# Shaping a minibinder against an alcohol dehydrogenase domain protein

The target is an alcohol dehydrogenase catalytic domain-containing protein from Alteromonadales, possibly just one domain of it.

Target sequence: MTDKIKALRLKEPFGLDNIQVTEMDDPGQPGPGEIRVKIKASSLNFHDYGVAAGFIPTDDGRIPMSDGAGVVEAVGDGVEEFKVGDNVVSTFFPYWQSGPAPVGDFRNTPGDGIDGYAREVVVRPTQFFYSPA

Starting minibinder, 92 residues: SSLAFLEALLEALKLYMKAMMRMQGGGDPKEIAREFTKKALAKNSDEISVIVSVEKDDDDDDDDDDYTINVVVPDKDFDGADEYANYKMYLN

Here is the predicted structure of the unmutated complex.
Amino acid sequence: MTDKIKALRLKEPFGLDNIQVTEMDDPGQPGPGEIRVKIKASSLNFHDYGVAAGFIPTDDGRIPMSDGAGVVEAVGDGVEEFKVGDNVVSTFFPYWQSGPAPVGDFRNTPGDGIDGYAREVVVRPTQFFYSPA
Amino acid sequence: SSLAFLEALLEALKLYMKAMMRMQGGGDPKEIAREFTKKALAKNSDEISVIVSVEKDDDDDDDDDDYTINVVVPDKDFDGADEYANYKMYLN
Repeated sequence: MTDKIKALRLKEPFGLDNIQVTEMDDPGQPGPGEIRVKIKASSLNFHDYGVAAGFIPTDDGRIPMSDGAGVVEAVGDGVEEFKVGDNVVSTFFPYWQSGPAPVGDFRNTPGDGIDGYAREVVVRPTQFFYSPA
Repeated sequence: SSLAFLEALLEALKLYMKAMMRMQGGGDPKEIAREFTKKALAKNSDEISVIVSVEKDDDDDDDDDDYTINVVVPDKDFDGADEYANYKMYLN
């Protein structure tokens, strides 16, 4: 039996009336260097409006929201910076490791070029999150 | 619950989109922000607590000031909600 979770998805034609609650497969346990996070909060950004309204291009079925926070449910092999039960918050640029900030390049931005945080659970590399405490 | 959280987030997103469309259409930002805040806070329940903050670009009463509506939608059982909201407002 495959477990299911809920997510918001943007459907073409994008707009206020074409945002749906859908099911998706549970992403399972985190692999090496990943954490499983139960999403417990999100925030609304002007960029999220732009994507959801169709002013900023994205793929049909995109899970919106560039921001999220939640609780770590599981950690993968090699993860030492987080533990189960930690509160975590999403990072600005999860794939930015050095050099100039990738402002204006949204191909790796959650809720734009990749799926965002409007879902019950995510599994992501640790660089997607930090502990606010 | 997780389903209640996602439904609240969807409703908050719809309200936010309506507010932003009105601002882009030339509506009064102060009035739009007030109406949004009233509607968003009316969605609060025993499971979900919507946090709304409205920022003016500066303290001058200049008509060309920008307004930012900050909205956080936390599940009520998330004990990190205040810290997340503070982080979000501090960065904005």

The binder's first helix lies across target Leu8, Ile19, Leu44, Phe46 and Tyr49. Its second strand pairs with the target backbone at Lys40, Ser42 and Leu44, and the following loop and third helix reach target Ala69, Val89 and Tyr130.

All structures and binding effects here are computed, not measured. Edits always refer to binder residues, and each variant is compared with the reference, the best design so far, which is initially the starting minibinder.

## 1. Leu13→Met/Phe78→Leu

What follows from Leu13→Met in the first helix with Phe78→Leu in the loop?

Prediction: A large loss. Met13 trades target Ile19 for Pro64 and Met65. Phe78 covers target Lys40, Ala41, Ala69 to Val71 and Asn87, whereas Leu78 keeps only Lys40, and nearby polar bonds disappear. The missing ring is a plausible cause, though neither edit is isolated.

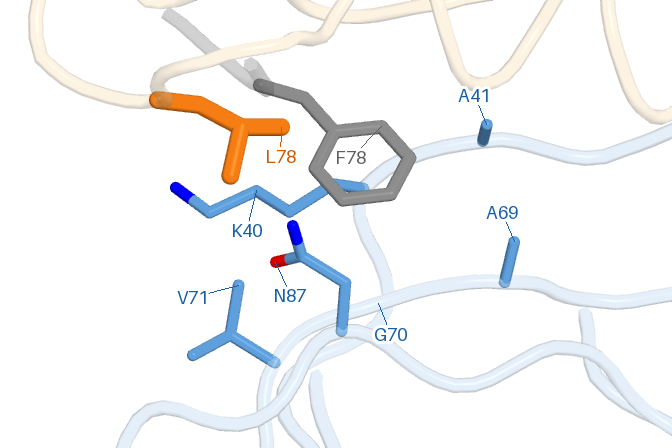
Phe78→Leu near target Lys40, Ala69 and Val71, with the old side chain gray, the new one orange and target residues blue. In every panel, a dashed line is a polar contact in that particular model; the description keeps to bonds found in a majority of the models.

## 2. Leu9→Met/Tyr16→Ala

How does the first helix take Leu9→Met/Tyr16→Ala?

Prediction: Affinity falls sharply. Met9 loses target Leu8 and Met65. Tyr16 rests against target Leu44, Asn45, Phe46 and Tyr49 and hydrogen-bonds to the Phe46 backbone. Alanine reaches only Leu44, probably leaving this patch underfilled.

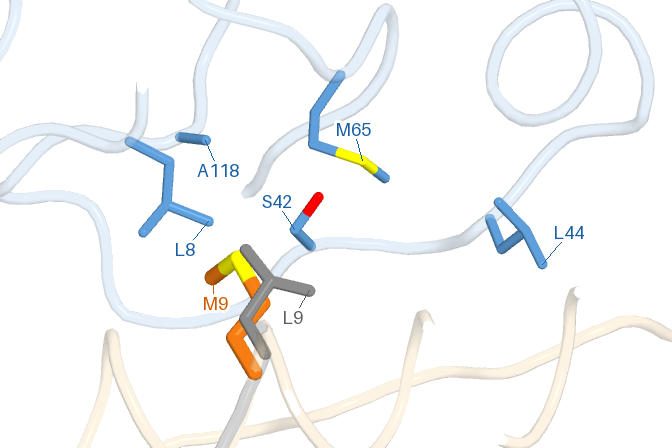
Leu9→Met beside target Leu8, Ser42, Met65 and Ala118.

## 3. Leu9→Asn/Tyr16→Met

What about Leu9→Asn/Tyr16→Met at the same positions?

Prediction: The pair is predicted to destabilize the complex greatly. Asn9 hydrogen-bonds to target Ser42 but gives up leucine's nonpolar packing. Met16 reaches target Leu44 and Tyr49, yet cannot supply tyrosine's hydrogen bond. Either loss could matter.

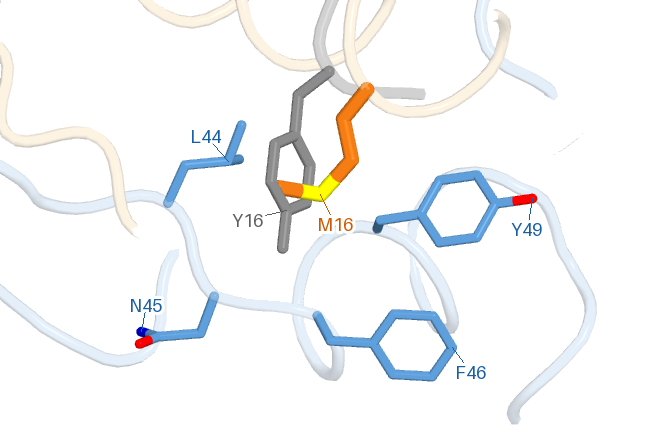
Tyr16→Met among target Leu44, Asn45, Phe46 and Tyr49.

## 4. Lys18→Arg

Does Lys18→Arg, which keeps a positive charge on the first helix, matter?

Prediction: Essentially no change. Both side chains lean on target Leu16, and arginine finds no new partner.

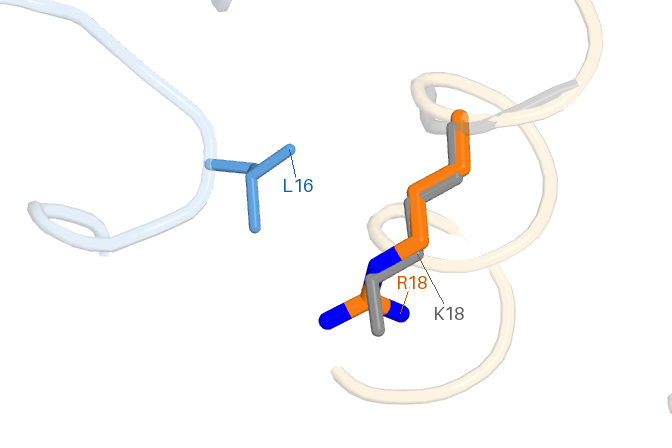
Lys18→Arg beside target Leu16.

## 5. Lys18→Tyr

What does an aromatic ring do there, in Lys18→Tyr?

Prediction: Affinity holds level. Tyrosine only grazes target Leu16, suggesting that lysine's contact contributes little.

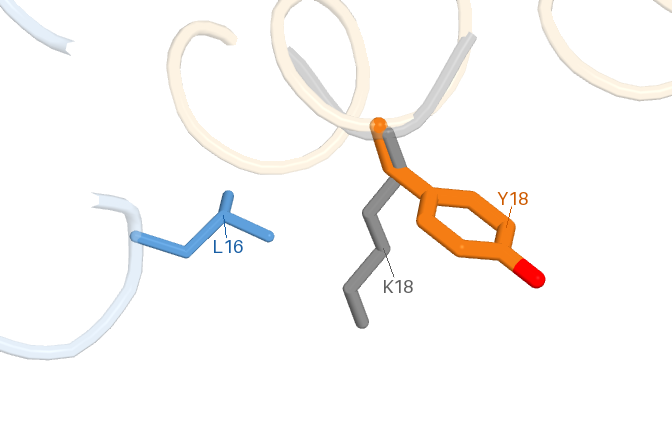
Lys18→Tyr beside target Leu16.

## 6. Ala12→Ser/Val72→Ala

What comes of Ala12→Ser in the first helix with Val72→Ala in the pairing strand?

Prediction: Neither gain nor loss. Before and after, position 12 just brushes target Leu44, and position 72 skims target Ser42 and Ser43.

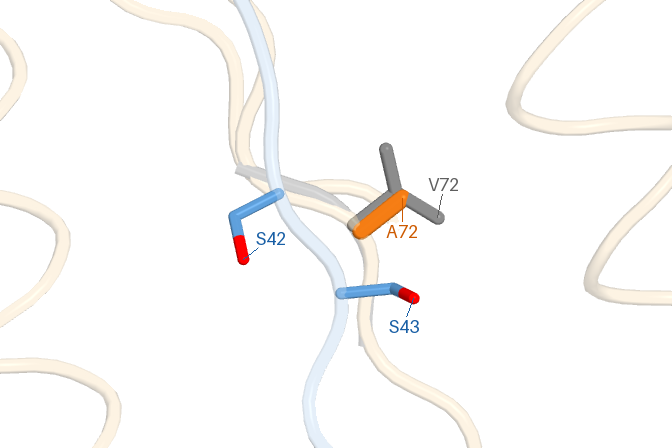
Val72→Ala next to target Ser42 and Ser43.

## 7. Tyr84→Arg/Leu91→Ile

How does Tyr84→Arg in the third helix fare with Leu91→Ile in the tail?

Prediction: Affinity falls. Tyr84 fits against target Ala41 to Ser43, Gly68, Ala69 and Val89, hydrogen-bonding to Ser43. Arginine retains only Val89, and binder Lys88 loses its salt bridge to target Asp67. These losses apparently outweigh Ile91's new contact with target Phe46.

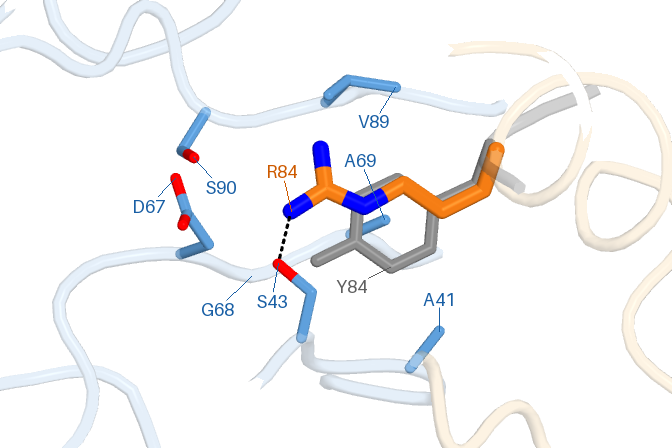
Tyr84→Arg near target Ser43, Asp67, Ala69 and Val89.

## 8. Tyr16→Asp/Val72→Leu

Where does Tyr16→Asp/Val72→Leu leave the complex?

Prediction: A steep loss. Leu72 settles against target Ser43, but Asp16 hardly reaches target Asn45 and Tyr49, and binder Met17 loses target Gly15, Ala52 and Ala53. A short, charged side chain probably suits this largely hydrophobic patch poorly.

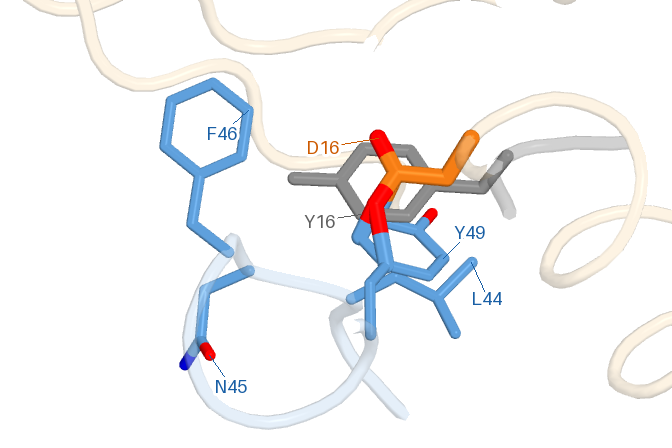
Tyr16→Asp among target Leu44, Asn45, Phe46 and Tyr49.

## 9. Ala12→Val

What is the effect of Ala12→Val alone?

Prediction: The edit is predicted to stabilize the complex, and this variant becomes the reference. Valine, like alanine, only brushes target Leu44, so the contacts do not explain the gain.

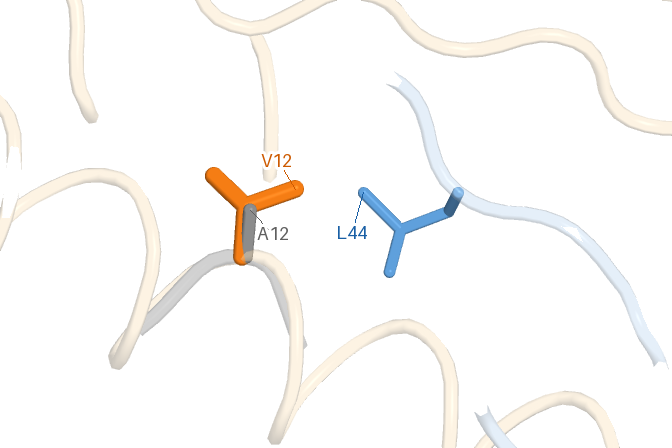
Ala12→Val beside target Leu44.

## 10. Leu13→Phe/Pro29→His

What happens with Leu13→Phe plus Pro29→His in the second helix?

Prediction: Affinity stays about the same. Phe13 keeps target Ile19 and Leu44 and adds Asp48, Tyr49, Ala52 and Met65, while binder Met17 loses target Gly15. Neither residue at position 29 has a steady target contact.

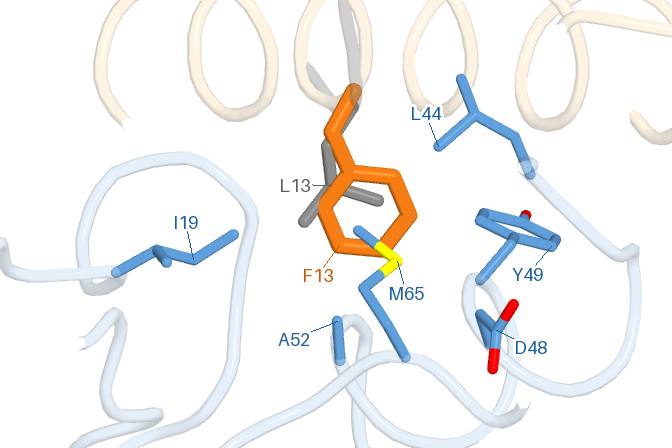
Leu13→Phe among target Ile19, Leu44, Tyr49 and Met65.

## 11. Leu13→Phe/Met20→Gln

And if Leu13→Phe comes with Met20→Gln, further along the first helix?

Prediction: No appreciable change. Phe13 makes the same wider contacts. Gln20 lies against target Phe46 and Tyr49 as methionine does, suggesting that a polar side chain of similar length can serve.

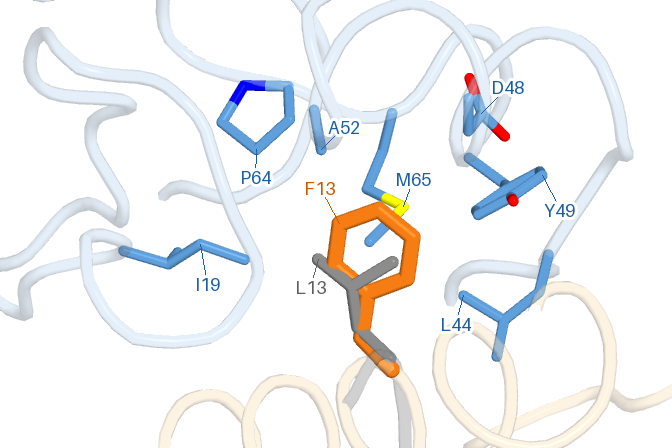
Leu13→Phe near target Ile19, Leu44, Asp48 and Ala52.

## 12. Leu9→Met/Tyr87→Leu

What does Leu9→Met do alongside Tyr87→Leu in the third helix?

Prediction: The pair is roughly neutral. Met9 holds target Leu8, Ser42 and Met65 but loses Ala118. Leu87 loosens tyrosine's contact with target Val89 and Tyr130. Methionine's tolerance here points to Tyr16→Ala as the likelier problem in variant 2.

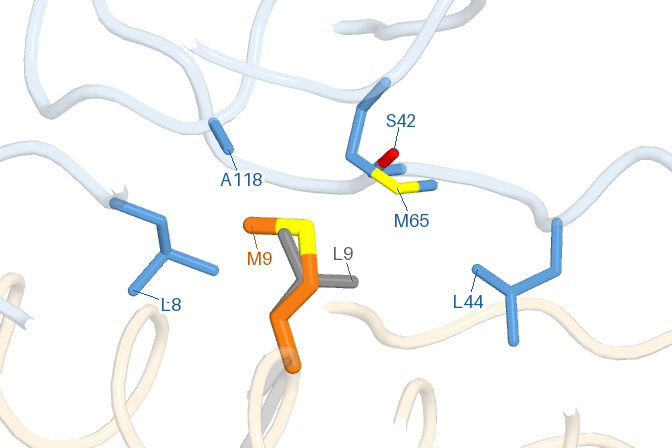
Leu9→Met near target Leu8, Ser42 and Met65.

## 13. Gly25→Ala/Glu35→Asp

Do Gly25→Ala in the first helix and Glu35→Asp in the second make a difference?

Prediction: Affinity barely moves. Neither position contacts the target steadily, before or after. Binder Lys88 loses a hydrogen bond to target Asn45 at no evident cost.

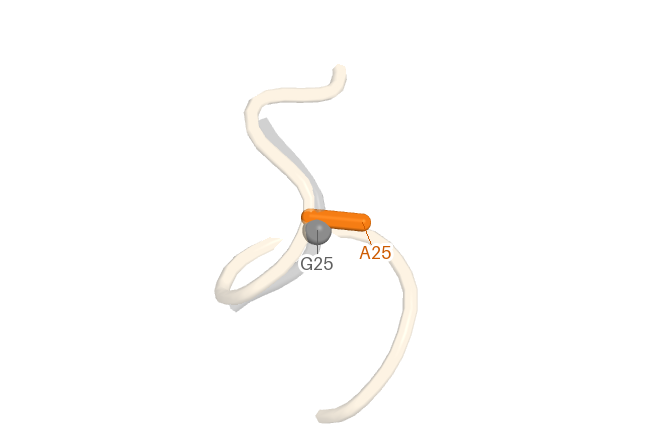
Gly25→Ala, with no target residue close enough to draw.

## 14. Leu13→Phe

How does Leu13→Phe perform by itself?

Prediction: It matches the reference. The ring again adds target Asp48, Tyr49, Ala52 and Met65, while binder Met17 loses target Gly15. There seems to be room for it, but more contact need not raise predicted affinity.

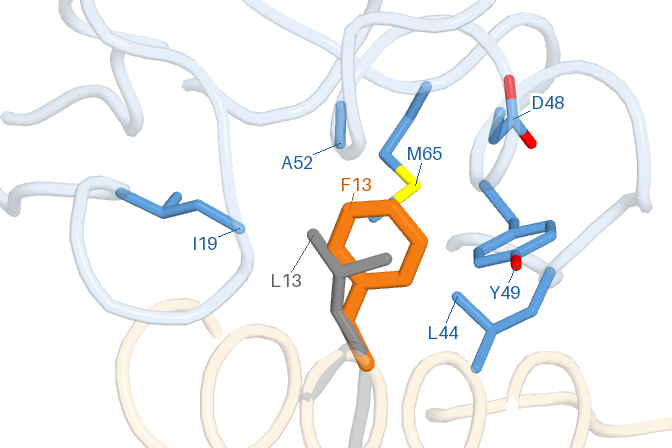
Leu13→Phe surrounded by target Ile19, Leu44, Asp48, Tyr49, Ala52 and Met65.

## 15. Val12→Phe/Phe78→Tyr

What results from Val12→Phe/Phe78→Tyr?

Prediction: No net change. Even phenylalanine at position 12 scarcely meets target Leu44. Tyr78 loses target Asn87 but preserves the packing from Lys40 and Ala41 across to Ala69, Gly70 and Val71, consistent with this surface suiting a flat ring.

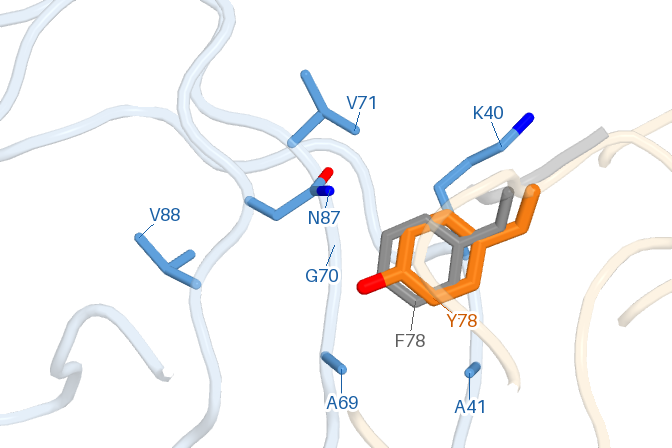
Phe78→Tyr against target Lys40, Ala41, Ala69 and Val71.

## 16. Pro74→Lys/Tyr87→Arg

How do the positive charges of Pro74→Lys, in the pairing strand, and Tyr87→Arg fare?

Prediction: Affinity is little altered. Lys74 rests on target Ala41, which proline only skims. Arg87 loses target Val89 and nearly leaves Tyr130, and binder Asp77 loses its salt bridge to target Lys40. These changes may cancel, or each may be minor.

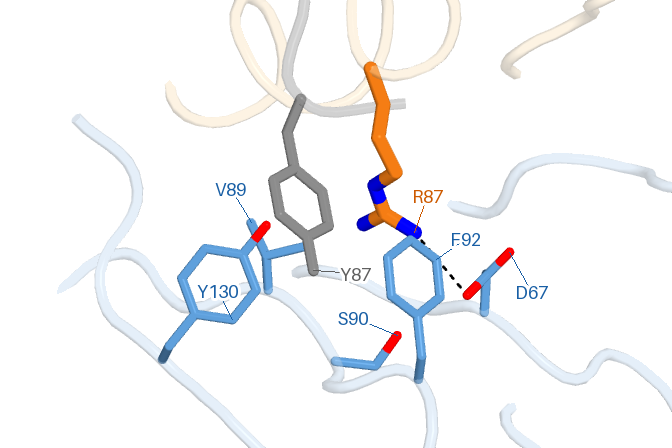
Tyr87→Arg near target Asp67, Val89 and Tyr130.

## 17. Val72→Ala/Pro74→Ile

What do Val72→Ala and Pro74→Ile do together in the strand?

Prediction: Affinity rises, making this the new reference. Glancing contacts give way to closer packing, Ala72 on target Ser43 and Ile74 on target Ala41. Binder Tyr84 also shifts toward target Asp67. Isoleucine generally suits strands better than proline, which may help, but neither edit is tested alone.

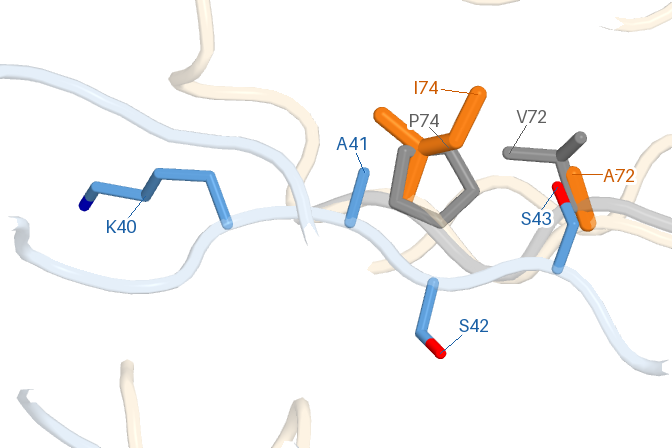
Val72→Ala/Pro74→Ile along target Lys40, Ala41, Ser42 and Ser43.

## 18. Phe78→Ser/Glu83→Asn

What follows from Phe78→Ser with Glu83→Asn in the third helix?

Prediction: A loss. Ser78 keeps none of the ring's contacts, and binder Tyr84 loses its hydrogen bonds to target Ser43. Asn83 also leaves the target, but Glu83 only grazes target Asn87 and Pro132, so the missing ring is the likelier cause.

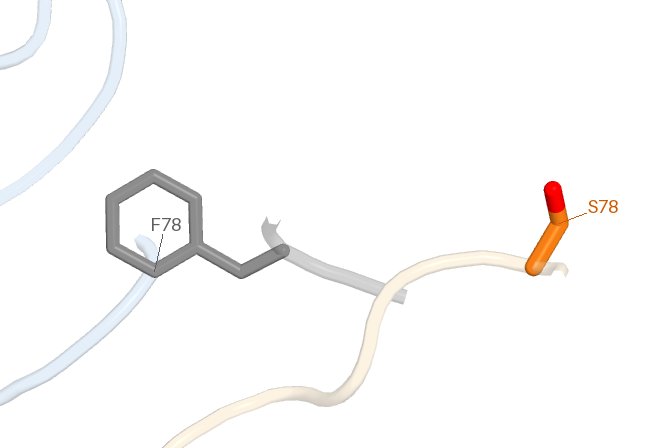
Phe78→Ser, with the old binder overlaid on the new pose and no target residue close enough to draw.

## The resulting design

The best design is variant 17, carrying Ala12→Val/Val72→Ala/Pro74→Ile. It shows a large predicted gain over the start, and its interface is modelled with confidence.

Final sequence: SSLAFLEALLEVLKLYMKAMMRMQGGGDPKEIAREFTKKALAKNSDEISVIVSVEKDDDDDDDDDDYTINVAVIDKDFDGADEYANYKMYLN

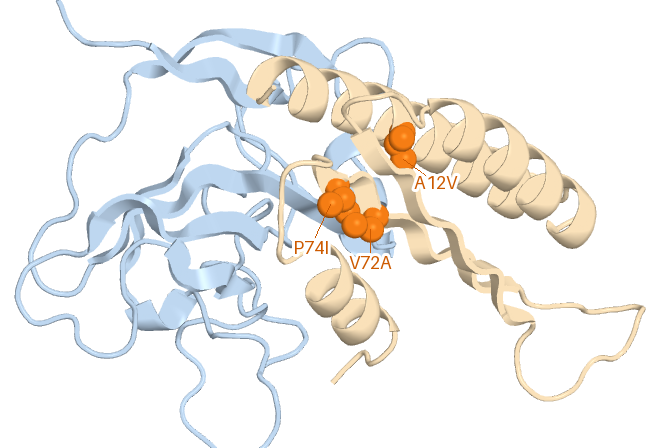
The final complex, with the target pale blue, the binder pale orange and side chains that differ from the start as orange spheres.

## What does this target want from a binder?

The predictions favor aromatic side chains at three binder positions: Tyr16 against target Leu44 to Phe46 and Tyr49, Phe or Tyr78 over target Lys40 and Ala69 to Val71, and Tyr84 hydrogen-bonded to target Ser43. Every variant that removes one of these rings has lower predicted affinity, though each also carries a second edit.

Around them, the models favor a nonpolar helix face, with Leu or Met9 near target Leu8 and Leu or Phe13 on target Ile19 and Leu44. Valine is preferred to alanine at position 12. The strand pairs through the backbones of binder Val71, Val73 and Asp75, and does best with Ala72 and Ile74 together. Binder positions 18, 20, 25, 29, 35 and 87 appear tolerant of the substitutions tried.

The predictions argue against Ala, Met or Asp at binder position 16, Leu or Ser at 78, Arg at 84 and, less certainly, Asn at 9.